# Side-chain changes in a minibinder against a DUF4160 protein

## The starting design and how it sits

The starting design is a 93-residue, three-helix minibinder directed at a DUF4160 domain-containing protein from Cytophagales.

Target sequence: MPKFLELYGWRFFAVMYDLVNEPFHIHVTDKGKKECKYWVTPTGSCQLAFNRGFSRYELRKIEKAIATHLSSIINQYQTYCHENGIKPNYKTLD

Starting binder sequence: SASEADRRLYRELLRRMDEAKAEYKKQAQAYYRLYQQKKGRLSPAKQQRNQRIFANYNAYFEEIQRQLNAIAARNPDDDLTEDQILALLGLNN

Predicted starting complex, target first:
């Protein structure tokens, strides 16, 4: 699975088998019991899909990290799509 | 009591999310194997059917998350982690 970054002891990554069927999203784990999922767009919007164990403060840190690294994250996703014959797909967010 | 009911509901919602995520993972992995075997040349109908299945799972996860957030809001300890909330409600081990 492609890893976008590690920060605060958390892994920000994509799940390959998800992305052939779904709009782009990121998983974040503390490598233990905490996990969340965010829908992410190239314009920098992101939306929590679910959270298991992260506090509201931790989720805000996650959102800031996604925003800071957005260009790299989107470029990696688009490269993955190109390599696999997948059209890049993003969830429509408010 | 309301606190006892909220504790029971929170535990059940987490259990439901975990069970659905396990089933989602099995289906996503199976579809991915087929996708790779066919080199992405699946019929549009098959692709649309699977997209609907996974959209339904994600809607279910988002609904569960909304209900978990509501329980946390009516049991206010700001900035608590899920583990801290479960401990306050007597639900972690």
């Amino acid at each position: 699975m492609p890893k976008f970054l590690e920060l605060y002891g958390w892994r920000f990554f994509a799940v390959m088998y998800d992305l052939v069927n779904e709009p782009f999203h990121i998983h974040v784990t503390d490598k233990g019991k905490k996990e969340c999922k965010y829908w992410v767009t190239p314009t920098g919007s992101c939306q929590l899909a679910f959270n298991r164990g992260f506090s509201r403060y931790e989720l805000r840190k996650i959102e800031k990290a996604i925003a800071t690294h957005l260009s790299s994250i989107i470029n990696q996703y688009q490269t993955y799509c190109h390599e696999n014959g997948i059209k890049p797909n993003y969830k429509t967010l408010d | 009591s309301a606190s006892e009911a909220d504790r029971r509901l929170y535990r059940e919602l987490l259990r439901r999310m975990d069970e659905a995520k396990a089933e989602y993972k099995k289906q996503a992995q199976a579809y991915y194997r087929l996708y790779q075997q066919k080199k992405g040349r699946l019929s549009p109908a098959k692709q649309q059917r699977n997209q609907r299945i996974f959209a339904n799972y994600n809607a279910y996860f988002e609904e569960i998350q909304r209900q978990l957030n509501a329980i946390a809001a009516r049991n206010p300890d700001d900035d608590l982690t899920e583990d801290q909330i479960l401990a306050l409600l007597g639900l972690n081990n």

The structures and binding effects described here, however plausible, are computed predictions and not measurements.

The binder's first two helices supply most of the interface. Early in helix 1, binder D18 and K21 form salt bridges with target R52 and E35, while binder M17 rests on target F50. Further along, binder residues from Y24 to Y35 cover the largely helical target segment from Y17 to E22. Helix 2 runs from target N21 and E22 across strand residues including K37, W39 and F50.

Each trial makes one change to the parent sequence, the best design at that point.

## E to A at position 62

The short version for E to A at position 62: likely much worse binding. In the parent sequence, this helix 2 glutamate hydrogen-bonds to target W39 and lies against target A49. Alanine cannot make that bond, and the variant has no reliably modelled placement, suggesting that the glutamate helps anchor the helix. E62 stays.

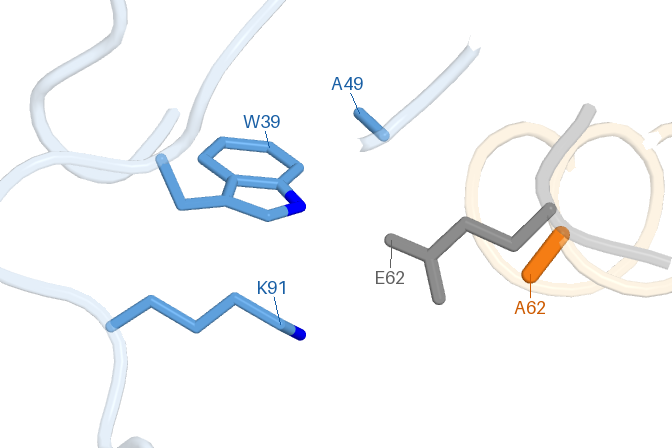
E to A at position 62, overlaid on the parent pose, with the old side chain gray, the new one orange and target W39, A49 and K91 blue. Each close-up shows one of several predicted models, with close polar atoms joined by dashes; the discussion ignores those that don't recur across predictions.

## F to A at position 54

Scoring F to A at position 54 suggests far better binding to the target. The phenylalanine, on helix 2, presses against target N21 and E22. Alanine only grazes them, and binder Q51 now reaches target N21. A bulky hydrophobic ring probably suits this polar patch poorly. The variant becomes the parent sequence.

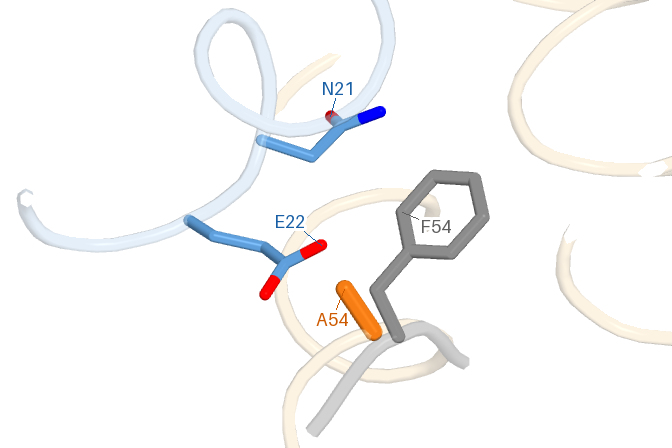
F to A at position 54, beside target N21 and E22.

## A to L at position 28

With A to L at position 28, the binder's predicted hold on the target is far weaker. The helix 1 alanine sits directly against target Y17, and leucine may be too large for that gap, although the variant's placement is too uncertain to show this. Alanine is retained.

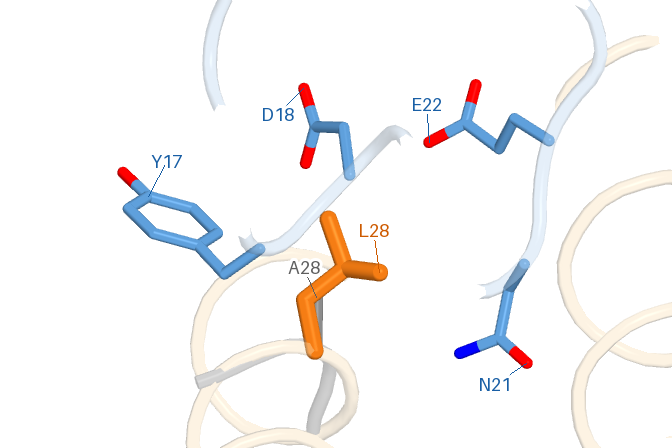
A to L at position 28, overlaid on the parent pose, with target Y17, D18, N21 and E22.

## F to M at position 61

The binder bearing F to M at position 61 is predicted to engage the target more tightly than the parent sequence does. In the parent, this helix 2 phenylalanine only brushes target A49 and F50, whereas methionine settles against F50. Its flexible chain plausibly fits where a rigid ring cannot. Binder A54 also replaces Q51 against target N21. The change is carried forward.

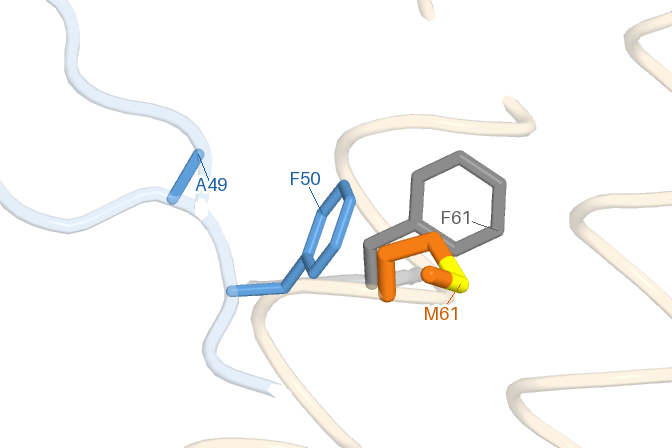
F to M at position 61, beside target A49 and F50.

## M to H at position 17

Introducing M to H at position 17 lowers the binder's predicted affinity. Methionine lies against both target F50 and R52, while histidine keeps only F50. Binder K21 also loses target F50, and binder Q65 loses target L48. The more polar, less pliable ring seems to loosen this cluster, and methionine stays.

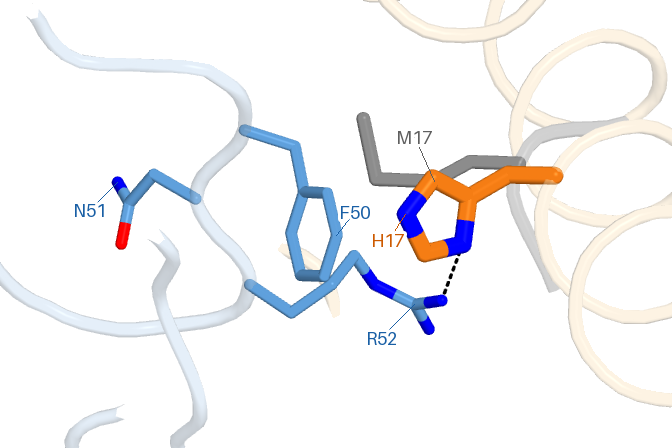
M to H at position 17, with target F50, N51 and R52.

## A to Y at position 54

A to Y at position 54 is likely a large setback. Tyrosine leaves target N21, keeps E22 and extends to P23 and W39. Binder N50 and Q51 gain hydrogen bonds to target N21, but binder N58 loses its bonds to target E22 and K37, and binder E62 leaves target A49. The ring appears to disrupt more valuable interactions than it creates, and is not kept.

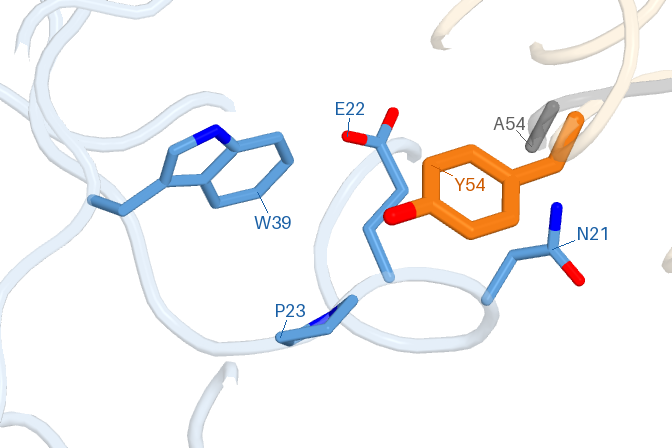
A to Y at position 54, with target N21, E22, P23 and W39.

## A to T at position 54

The short version for A to T at position 54: likely much worse binding. Threonine touches target E22 but no longer N21, and on helix 1, binder Y24 and Y31 lose their packing against target E22 and V20, respectively. Even a modest polar branch seems too much here, so alanine remains.

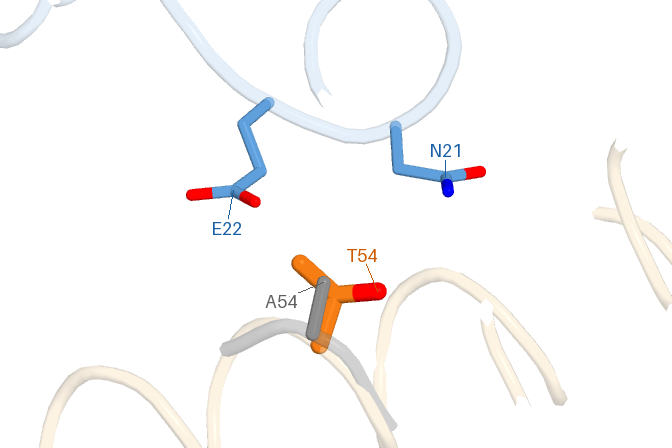
A to T at position 54, beside target N21 and E22.

## Y to T at position 31

Scoring Y to T at position 31 suggests essentially unchanged binding. The helix 1 tyrosine covers target V20 and N21, whereas threonine scarcely reaches N21. New contacts from binder Q51 to target N21 and binder Q65 to target N51 may compensate. The parent sequence stands.

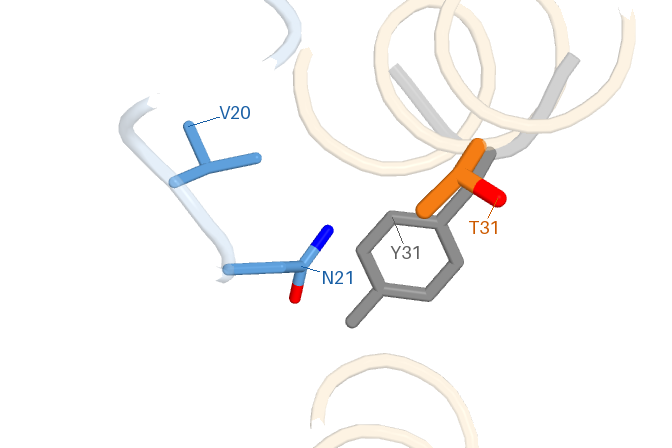
Y to T at position 31, beside target V20 and N21.

## Y to F at position 31

With Y to F at position 31, the binder's modelled hold is about the same. Phenylalanine preserves the contacts with target V20 and N21, and binder Q51 again meets N21. The hydroxyl appears dispensable, but its removal brings no clear gain and is not carried forward.

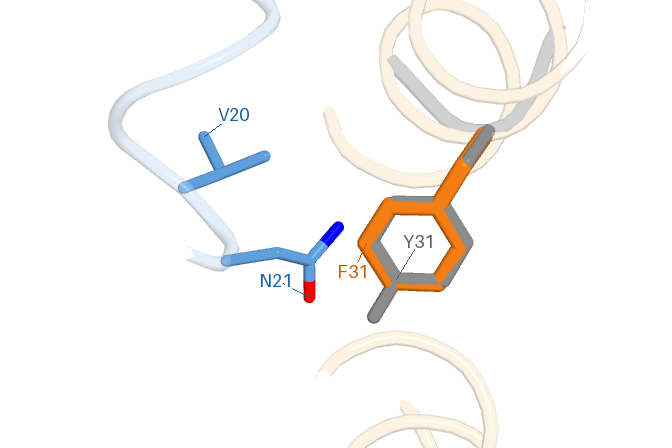
Y to F at position 31, beside target V20 and N21.

## Q to F at position 84

The binder bearing Q to F at position 84 is expected to engage the target about as tightly as the parent sequence does. Neither side chain at this helix 3 position makes a lasting target contact, which probably explains the indifference. Glutamine stays.

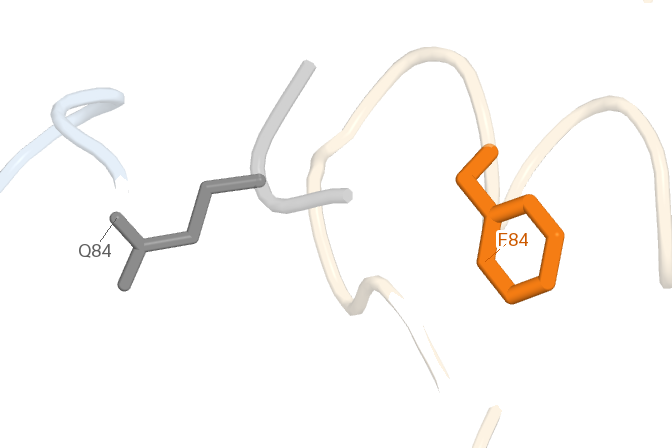
Q to F at position 84, with the parent binder overlaid on the new pose and no target residue near enough to draw.

## A to I at position 54

Introducing A to I at position 54 sharply lowers predicted affinity. Isoleucine still contacts target N21 and E22, but binder Y24, K25 and Y31 lose their packing against target E22, Y17 and V20, respectively. As with threonine, added bulk on helix 2 seems to unseat helix 1. The change is discarded.

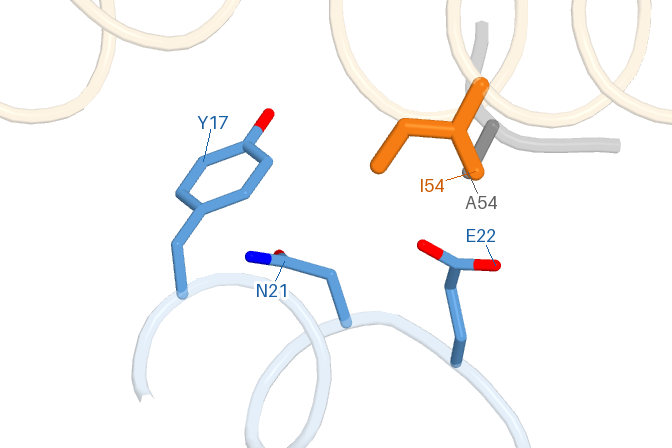
A to I at position 54, with target Y17, N21 and E22.

## A to W at position 28

A to W at position 28 is likely a setback. Tryptophan reaches target D18 as well as Y17, and gains elsewhere include a hydrogen bond from binder Y31 to target N21 and a salt bridge from binder E62 to target K91. However, binder K25 and Q29 lose target Y17, and binder Y24 no longer rests on target E22. The ring apparently makes its contacts at its neighbours' expense, and alanine stays.

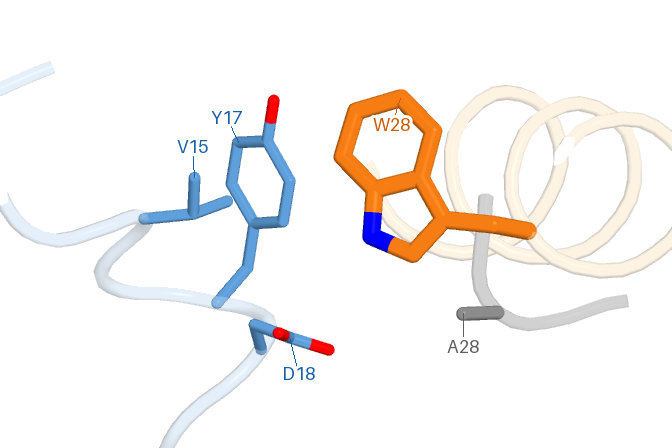
A to W at position 28, with target V15, Y17 and D18.

## A to Y at position 28

The short version for A to Y at position 28: likely far worse binding. Tyrosine lies against target Y17 and D18 and hydrogen-bonds to their backbone, yet binder Y24, K25 and Q29 lose the same packing as with tryptophan. Alanine, which is kept, probably lets the helix approach closely. The contacts do not explain why the larger tryptophan costs less.

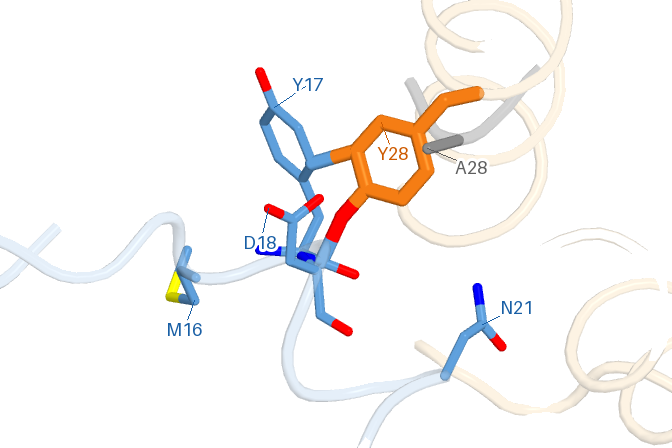
A to Y at position 28, with target M16, Y17, D18 and N21.

## Y to P at position 32

Scoring Y to P at position 32 suggests much poorer binding. Tyrosine spans target M16, Y17 and V20, while proline makes no consistent contact, and binder Y24, K25 and Q29 lose packing too. Proline also lacks the backbone amide hydrogen that a helix uses, so lost surface and helix distortion may both contribute. Tyrosine is retained.

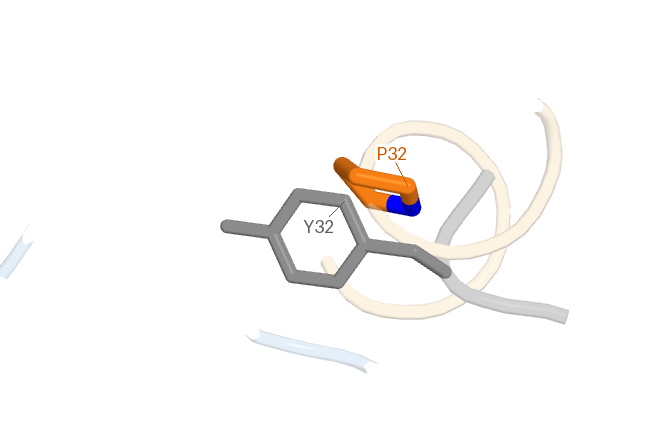
Y to P at position 32, with the parent binder overlaid on the new pose and no target residue near enough to draw.

## L to V at position 91

With L to V at position 91, the binder's computed hold is essentially unchanged. Neither residue, late in helix 3, touches the target consistently, so trimming the side chain probably matters little to the interface. Leucine stays.

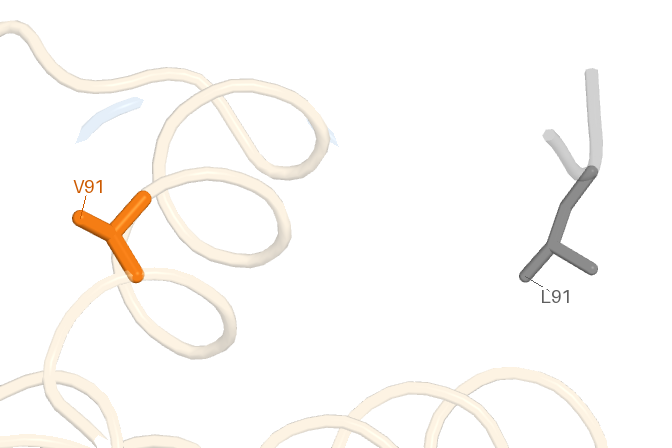
L to V at position 91, with the parent binder overlaid on the new pose and no target residue near enough to draw.

## N to H at position 58

The binder bearing N to H at position 58 is predicted to engage the target far less tightly than the parent sequence does. Like asparagine, histidine hydrogen-bonds to target E22 and K37 and rests on W39, and it additionally presses on E22. Binder A54 loses target N21, and binder E62 loses target A49. The larger ring may shift helix 2, though these differences hardly explain so large a penalty. Asparagine is kept.

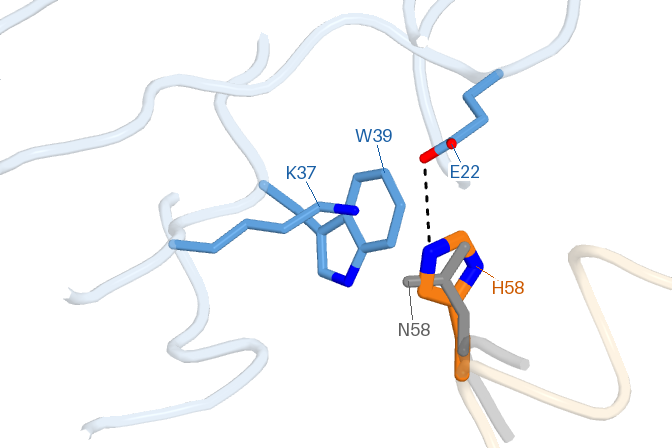
N to H at position 58, with target E22, K37 and W39.

## The final design and what the target favors

The best design carries F to A at position 54 and F to M at position 61. Its interface is confidently modelled, and its predicted binding is far better than that of the starting design.

Final binder sequence: SASEADRRLYRELLRRMDEAKAEYKKQAQAYYRLYQQKKGRLSPAKQQRNQRIAANYNAYMEEIQRQLNAIAARNPDDDLTEDQILALLGLNN

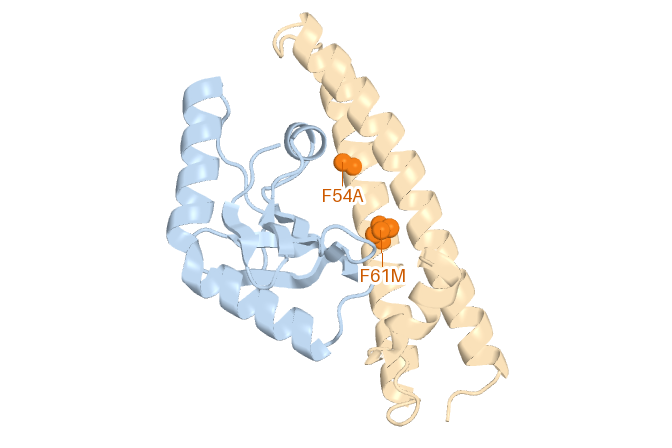
The whole final complex, with the target pale blue, the binder pale orange and the changed side chains, A54 and M61, as orange spheres.

The predictions favor small binder side chains at two points facing target Y17 to E22: alanine outperforms every alternative tried at positions 28 and 54. Around target F50 they favor flexible hydrophobic residues, with methionine ahead of histidine at binder position 17 and of phenylalanine at 61. They also favor keeping binder N58 and E62, which together hydrogen-bond to target E22, K37 and W39, and binder Y32 across target M16, Y17 and V20. The salt bridges of binder D18 and K21 persist in the final model, but their value is untested.

Binder positions 31, 84 and 91 tolerate the changes tried. The changes to avoid are added bulk at 28 or 54, histidine at 17 or 58, proline at 32 and alanine at 62. Against this target, a larger side chain can gain contacts of its own and still weaken predicted binding, apparently by displacing those of its neighbours.